The binder covers a mostly helical surface of the target, where lysines, glutamates and an arginine surround a small hydrophobic patch, and it reaches across to the end of the last helix and the C-terminus. The target is a rubrerythrin diiron-binding domain-containing protein from Candidatus Methanosuratincola, possibly just one domain of it, and the binder is a nanobody (VHH). All structures here are predicted, and every statement about binding is computed from their interfaces, not measured.

Target sequence: MQLGTFGAILKFASELEDAASNFYDEAAKKSSPEVQKIFSDFANASKKNKQLIERTRRMEMQEMVLEAITGIDSDNYKTDTSICAEEKKNVVKAIEIESTIKRFYEDSMGKLGFLPNVKRTLAKLAAEKQERIKRLQGL

Starting binder sequence: EVQLVESGGGVVQPGGSLRLSCVASRIILRLEIVAWYRQTPGNQRDWLATILTNGRLLYADSVKGRFTVSRDNAKNTVYLQMNSLRPEDTALYYCRDLNYGYWGQGTLVTVSS

A model of the two together, with the target as the first chain:
């Protein structure tokens, strides 16, 4: 689906963070103590990211920015969030999920220069995803 | 358009070995985190092995001890060494760049007498 407005982009961002949170909550239940702690931390962080995204969307909608956006299609950012029995498969899936979300934020930042507050929020979120990927590689 | 290319597939007898290669079609794509998958007709792709940025190796239990992943940074190439091949290893083998999610088109491995 083409995401033609900043509101549509941020709504999809919220859905991605929600899906990541759900993946981490469920994967943590099947994980060794070290992995469980990290997955639980990431689930909680994704919930906070969703809240930040939703607040940002509400604040910027008050200004009624109508500039059309092209080149962002939600179908390019799909991930497999199903839970595997093998812990190593879930760690690899986590890396895939976070890399996809990071790429979505980076691509979206490139389209939102006319909204510098939104762009800065997406840059912060992308950096947080990169840090998650680094921590996941340590497992 | 950035793509990955697998090569090295072929026909081999049970107990044999093959080495698959994974390269990026464009030089700008550095292969840092690469995973190998395989797929049989009618099934989802099955994860086999991953090499991480720091060089750590992760293997699915089904291939541990038989398959080895390596990377040659100078050639920007990732390899999958497959030893002690069995008929059930017959599949289409894919590499995937996990930083950007690019897939290759696959290389066919057939293990039969």
């Amino acid at each position: 689906m083409q995401l033609g407005t900043f509101g549509a982009i941020l709504k999809f961002a919220s859905e991605l963070e929600d899906a990541a949170s759900n993946f981490y909550d469920e994967a943590a239940k099947k994980s060794s103590p070290e992995v469980q702690k990290i997955f639980s931390d990431f689930a909680n962080a994704s919930k906070k990211n969703k809240q930040l995204i939703e607040r940002t969307r509400r604040m910027e909608m008050q200004e009624m920015v109508l500039e059309a956006i092209t080149g962002i299609d939600s179908d390019n950012y799909k991930t497999d969030t199903s839970i595997c029995a093998e812990e190593k498969k879930n760690v690899v899936k986590a890396i895939e999920i976070e890399s996809t979300i990071k790429r979505f934020y980076e691509d979206s930042m490139g389209k939102l220069g006319f909204l510098p507050n939104v762009k800065r929020t997406l840059a912060k979120l992308a950096a947080e995803k990169q840090e998650r990927i680094k921590r996941l590689q340590g497992l | 358009e950035v793509q990955l290319v697998e090569s090295g597939g072929g026909v081999v007898q049970p107990g044999g070995s093959l080495r698959l290669s994974c390269v990026a079609s464009r030089i700008i794509l550095r292969l840092e985190i690469v995973a190998w998958y395989r797929q049989t007709p009618g099934n989802q792709r099955d994860w086999l092995a991953t090499i991480l940025t720091n060089g750590r190796l992760l293997y699915a239990d089904s291939v541990k001890g038989r398959f080895t992943v390596s990377r040659d940074n100078a050639k920007n190439t990732v390899y999958l060494q497959m030893n002690s091949l069995r008929p059930e290893d017959t599949a289409l083998y894919y590499c995937r760049d996990l930083n950007y999610g690019y897939w290759g088109q696959g290389t066919l491995v057939t293990v039969s007498s």

Numbering runs sequentially along each chain and follows no antibody scheme. Every substitution is in the binder, and each mutant is made from and compared with the running best, initially the starting design.

The first mutant is I33->F in CDR1, where the isoleucine rests against target Q137. Probably, this leaves the binder holding the target less tightly. The phenylalanine lies against target I95 and E96 instead, while binder T53 loses its hydrogen bonds to Q137 and binder D61 its backbone hydrogen bond to target E86. The larger ring seems to reach the helix at the cost of shifting polar contacts out of register.

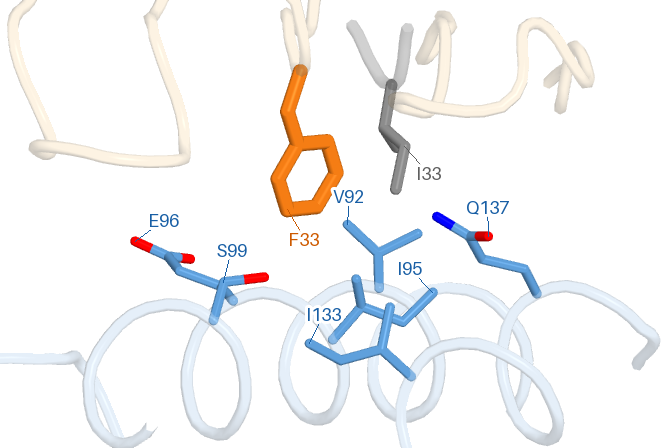
I33->F is shown near target I95, E96 and Q137, with the old side chain in gray, the new one in orange and target residues in blue. Dashes in these pictures mark polar contacts in a single prediction; some don't hold up in repeat predictions, and the text doesn't count them.

T53->Y replaces a CDR2 threonine that hydrogen-bonds to target Q137, both through the backbone and through a side-chain contact. The variant is predicted to reduce affinity sharply. No reliable complex emerges, so there are no new contacts to read. Tyrosine keeps a hydroxyl but holds it much farther from the backbone, probably too far to stand in for threonine's.

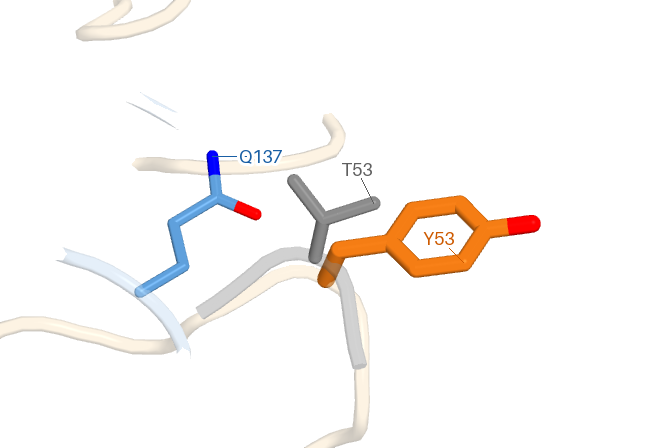
T53->Y is shown beside target Q137.

The next mutant pairs T53->Y with Y100->V, changing both that threonine and a CDR3 tyrosine that makes a backbone hydrogen bond to target R103. When both are applied, contact with the target should weaken greatly. The binder again has no dependable placement. T53->Y does as much alone, so little can be learned about the valine.

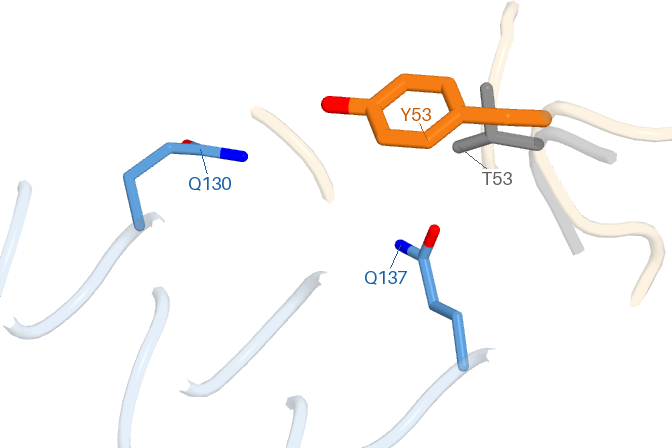
T53->Y is shown with target Q130 and Q137.

L52->I and R56->F come together in CDR2. The leucine lies against target Q137, and the arginine hydrogen-bonds to the backbone of target Q137 and L139. Our model suggests that the pair severely hinders recognition of the target, and it yields no trustworthy pose. Phenylalanine cannot donate hydrogen bonds and isoleucine branches closer to the backbone than leucine, but their effects cannot be separated here.

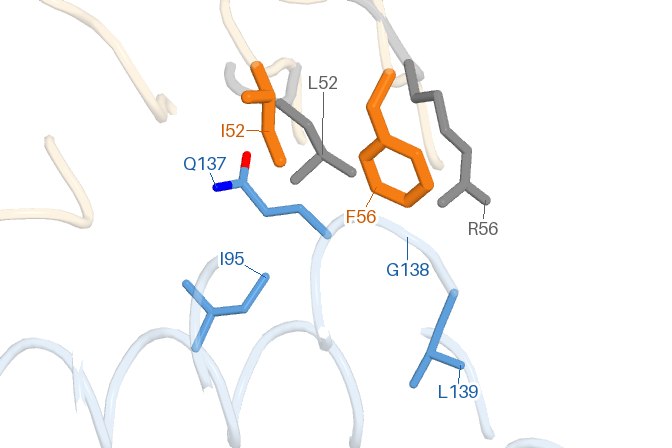
L52->I and R56->F are laid onto the earlier design's pose, near target I95, Q137, G138 and L139.

R56->F is then combined with Y100->E, changing the residues that bond to the target's C-terminal backbone and to target R103. This binder probably holds the target far less tightly. Its position on the target is unresolved. A glutamate could in principle pair with R103, but any such benefit is not evident in a mutant that also lacks R56.

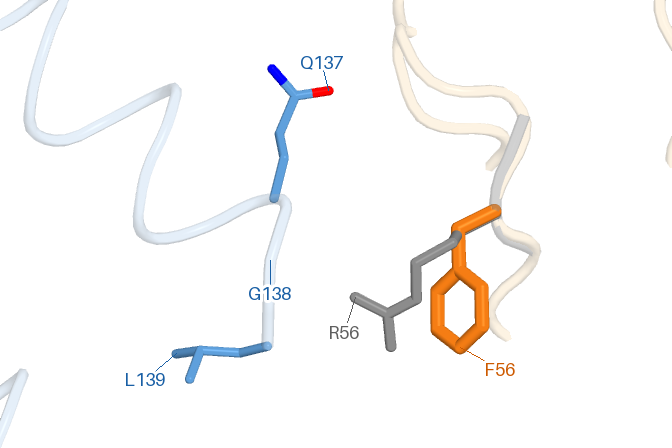
R56->F is laid onto the earlier design's pose, beside target Q137, G138 and L139.

R56->L alone changes the arginine that reaches the backbone of target Q137 and L139. In the modelled complex, this is a strongly affinity-reducing change. No convincing binding arrangement remains. The end of a helix exposes carbonyl oxygens, and a chain terminus carries negative charge, so a long, positive hydrogen-bond donor is a natural partner. Leucine offers none of that, and the same deficit could account for both R56->F mutants.

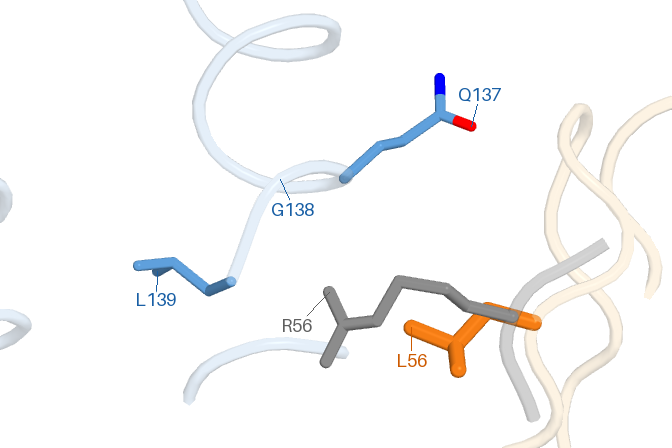
R56->L is shown beside target Q137, G138 and L139.

R96->S and L98->N alter CDR3. Binder R96 forms a salt bridge with target E96, while binder L98 sits against target I95 and E96 and makes a backbone hydrogen bond to target S99. With both applied, contact should become much weaker. The prediction settles on no credible complex. Serine is probably too short to reach the glutamate, and asparagine is a poor cover for a hydrophobic patch; either or both could be responsible.

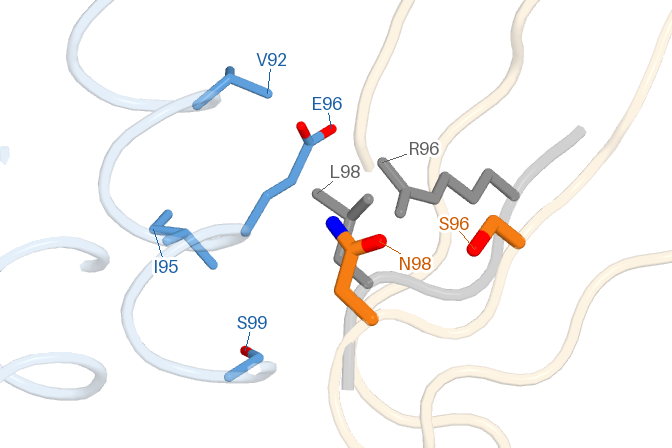
R96->S and L98->N are shown with target V92, I95, E96 and S99.

T53->L puts a hydrocarbon side chain in place of the threonine bonded to target Q137. Our model suggests that it badly hinders recognition. As with tyrosine, the binder cannot be placed with confidence. Both replacements are larger and lack a hydroxyl near the backbone, so the site appears to need small size, close hydrogen bonding or both.

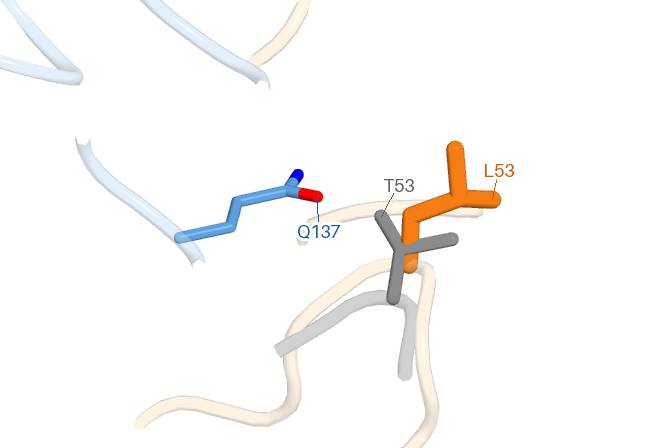
T53->L is shown beside target Q137.

N54->T changes the neighbouring CDR2 residue, which only grazes target Q137. Probably, it leaves the binder holding the target about as tightly. The threonine makes no persistent contact with the target, suggesting that the asparagine contributes little. The running best stays as it is.

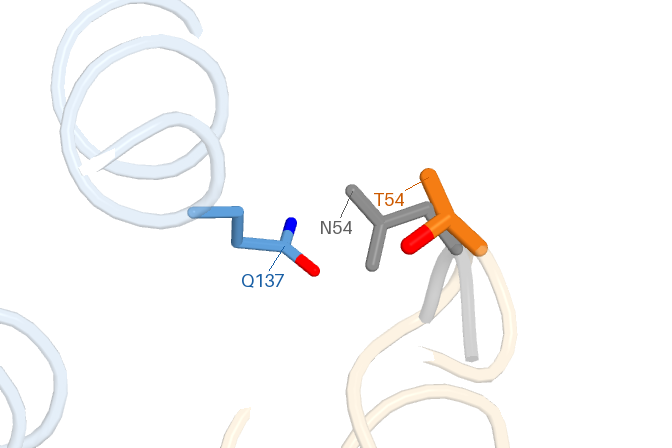
N54->T is shown near target Q137.

I33->N and R56->A replace the isoleucine against target Q137 and the arginine bonded to the target's C-terminal backbone. The double variant is computed to lower affinity greatly. It gives no interpretable pose. The result fits every other removal of R56, so it cannot show whether position 33 accepts a polar residue.

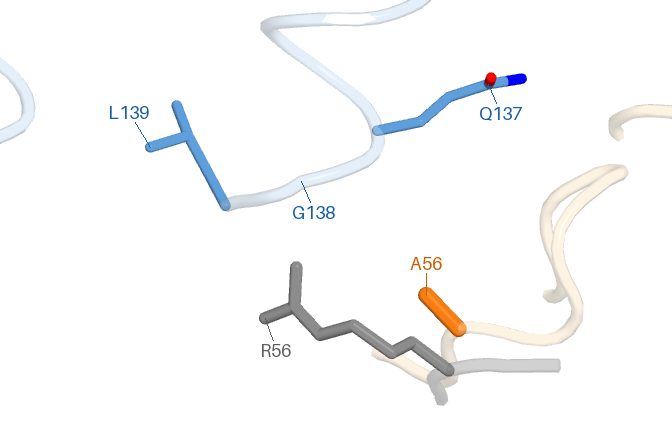
R56->A is shown beside target Q137, G138 and L139.

N99->L changes a CDR3 asparagine that just brushes target S99. When it is applied, contact with the target should strengthen. Binder L99 now makes a backbone hydrogen bond to target R103. A leucine side chain cannot supply that bond itself, so it may help by changing how the loop lies against the helix. This mutant becomes the running best.

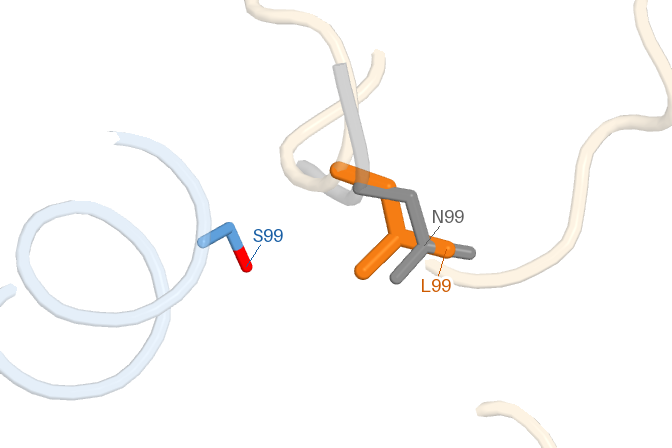
N99->L is shown beside target S99.

L99->H replaces that new leucine, with its backbone bond to target R103. Our model suggests that this greatly hinders recognition. The histidine loses the bond and makes only glancing contact with target S99, K102 and Q130. Both polar residues seen here, asparagine and histidine, engage the target loosely, which suggests that an aliphatic side chain seats the loop better. The leucine stays.

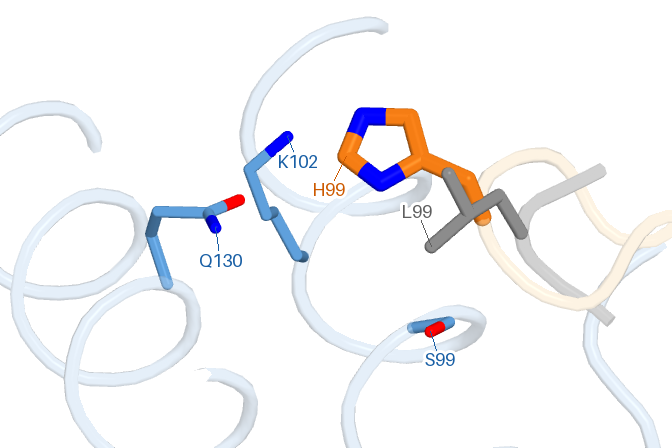
L99->H is shown with target S99, K102 and Q130.

R96->Q changes the CDR3 arginine that, in the running best, both leans on target E96 and forms a salt bridge with it. Probably, binding remains about as tight. The glutamine hydrogen-bonds to the same glutamate, so a neutral donor of sufficient length seems to serve as well as a charge. This hints that the earlier R96->S and L98->N result involves more than a lost salt bridge. The running best keeps its arginine.

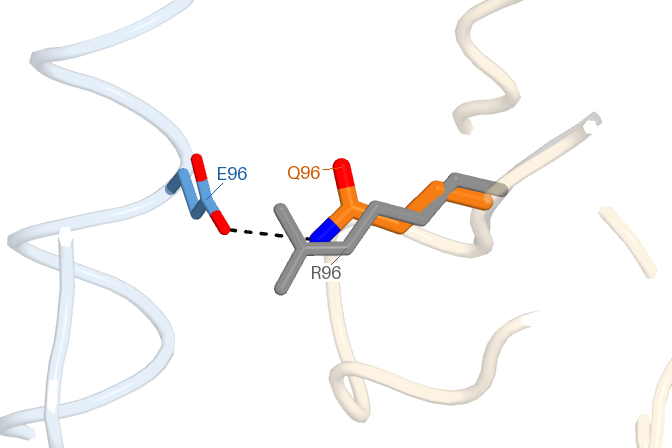
R96->Q is shown beside target E96.

Y100->G removes the side chain of a CDR3 tyrosine that by now has only marginal contact with target R103. For the modelled complex, this is an affinity-enhancing change. The glycine makes a backbone hydrogen bond to R103, although binder D61 loses its salt bridge with target K88. Glycine's flexibility may let the loop present its backbone more easily, with little lost by dropping the ring. Y100->G joins N99->L in the running best.

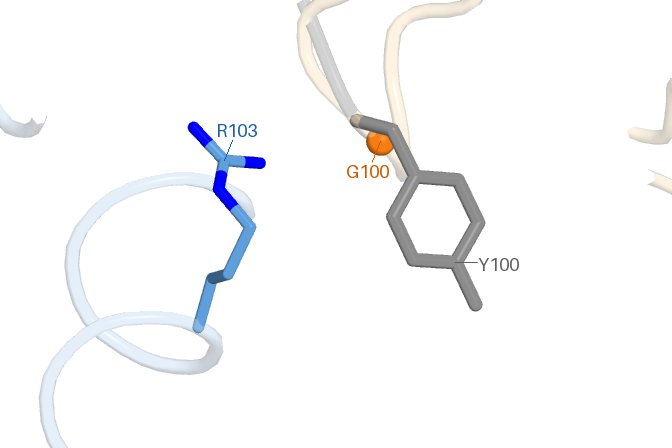
Y100->G is shown beside target R103.

L52->Y enlarges the CDR2 leucine that rests on target Q137. With it applied, contact with the target should weaken. The tyrosine touches target I95 as well as Q137. Elsewhere, binder Y37 gains a hydrogen bond to target E96, and binder L58 and the Y59 backbone engage target K88, while binder R96 no longer lies closely against E96. These contacts, mostly gains, do not explain the outcome. The leucine is retained.

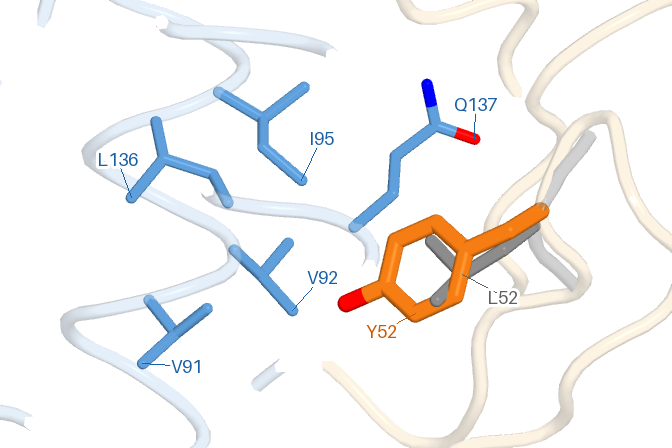
L52->Y is shown with target V92, I95, L136 and Q137.

I33->V shortens the CDR1 isoleucine against target Q137 by one carbon. Our model suggests that recognition is essentially unaffected. Valine only skims Q137, while the binder's Y59 backbone hydrogen bond and D61 salt bridge to target K88 return. Taken with the phenylalanine result, this suggests that the position accepts slight trimming more readily than added bulk. The substitution is not carried forward.

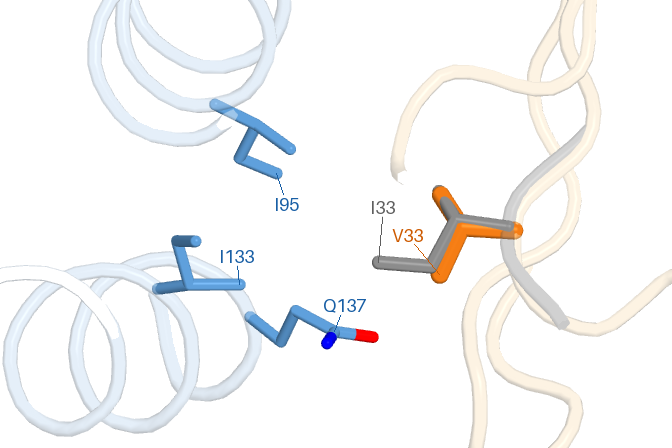
I33->V is shown with target I95, I133 and Q137.

T50->Y replaces a CDR2 threonine in faint contact with target V92. Probably, it leaves the binder holding the target far less tightly. The ring covers target V92 and I95, binder Y37 and L98 gain contacts with target E96, and binder D61 regains its salt bridge with target K88. However, binder T53 loses its backbone hydrogen bond to target Q137. As with I33->F, a ring on the hydrophobic patch may push CDR2 away from a more valuable contact. The threonine stays.

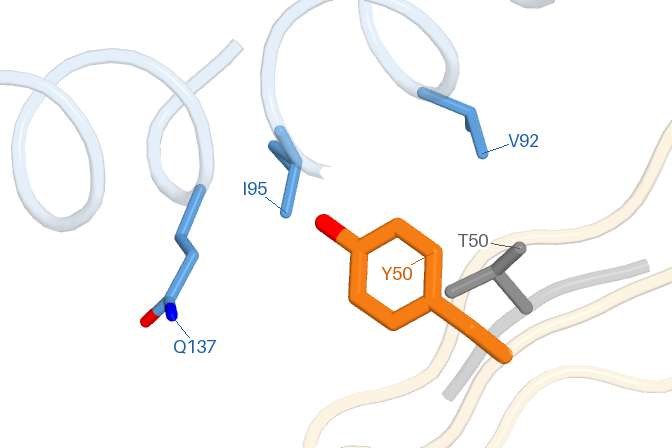
T50->Y is shown with target V92, I95 and Q137.

L57->T and G101->L change a CDR2 leucine with no lasting target contact and a CDR3 glycine that lightly touches target R103. The pair is predicted to enhance affinity. T57 remains off the target, whereas L101 settles against target S99 and T100. Binder Y37 hydrogen-bonds to target E96, L98 lies against it and L58 meets target K88. Binder R96 loses its close packing with E96, and binder L99 its backbone bond to R103. The added surface under L101 is a plausible cause, but neither substitution is tested alone. Both are carried forward.

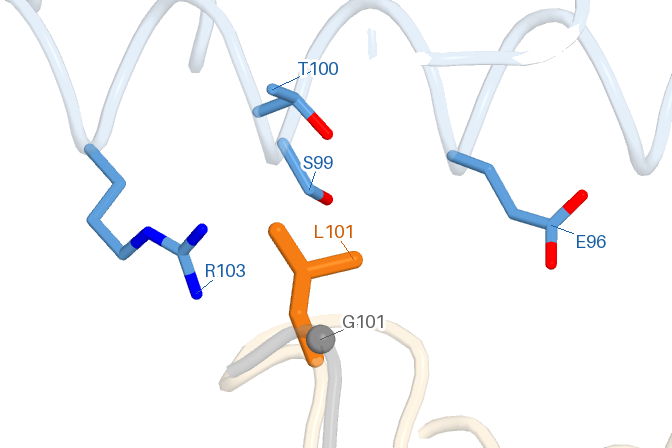
G101->L is shown with target E96, S99, T100 and R103.

This last mutant is the overall best. It carries L57->T, N99->L, Y100->G and G101->L, and is predicted to bind far better than the starting design, with a confidently modelled interface.

Final binder sequence: EVQLVESGGGVVQPGGSLRLSCVASRIILRLEIVAWYRQTPGNQRDWLATILTNGRTLYADSVKGRFTVSRDNAKNTVYLQMNSLRPEDTALYYCRDLLGLYWGQGTLVTVSS

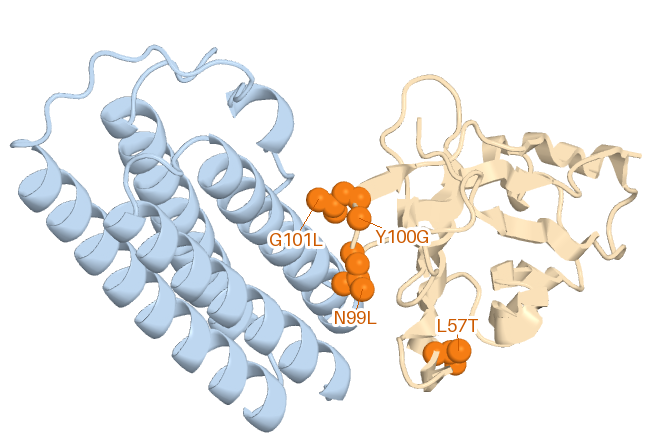
The whole final complex is shown with the target in pale blue, the binder in pale orange and the side chains that differ from the start as orange spheres.

The predictions favor, above all, preserving the polar grip on the target's C-terminal end: a small hydrogen-bonding threonine at binder position 53 for target Q137, and an arginine at 56 for the backbone of Q137 and L139. Around these, they favor modest aliphatic side chains, with leucine at 52 and isoleucine or valine at 33, and a small residue at 50.

Along the target helix, they favor a long hydrogen-bond donor at binder position 96, arginine or glutamine, facing target E96. The best CDR3 has leucines at 98 against target I95 and E96, at 99 against target I133, and at 101 against target S99 and T100, with a flexible glycine at 100. Backbone bonds to target R103 accompany earlier gains but are not among the final contacts. The framework also contributes, with binder W47 over target K88, K89 and V92, Y37 bonded to target E96, and D46 paired with target K89, though none of these is varied.

The predictions argue against replacing T53 or R56 with hydrophobic side chains, against histidine at 99, and against aromatic rings at 33, 50 or 52. Each of those rings reaches target I95, yet each lowers predicted binding, so covering more of that patch is not in itself a gain.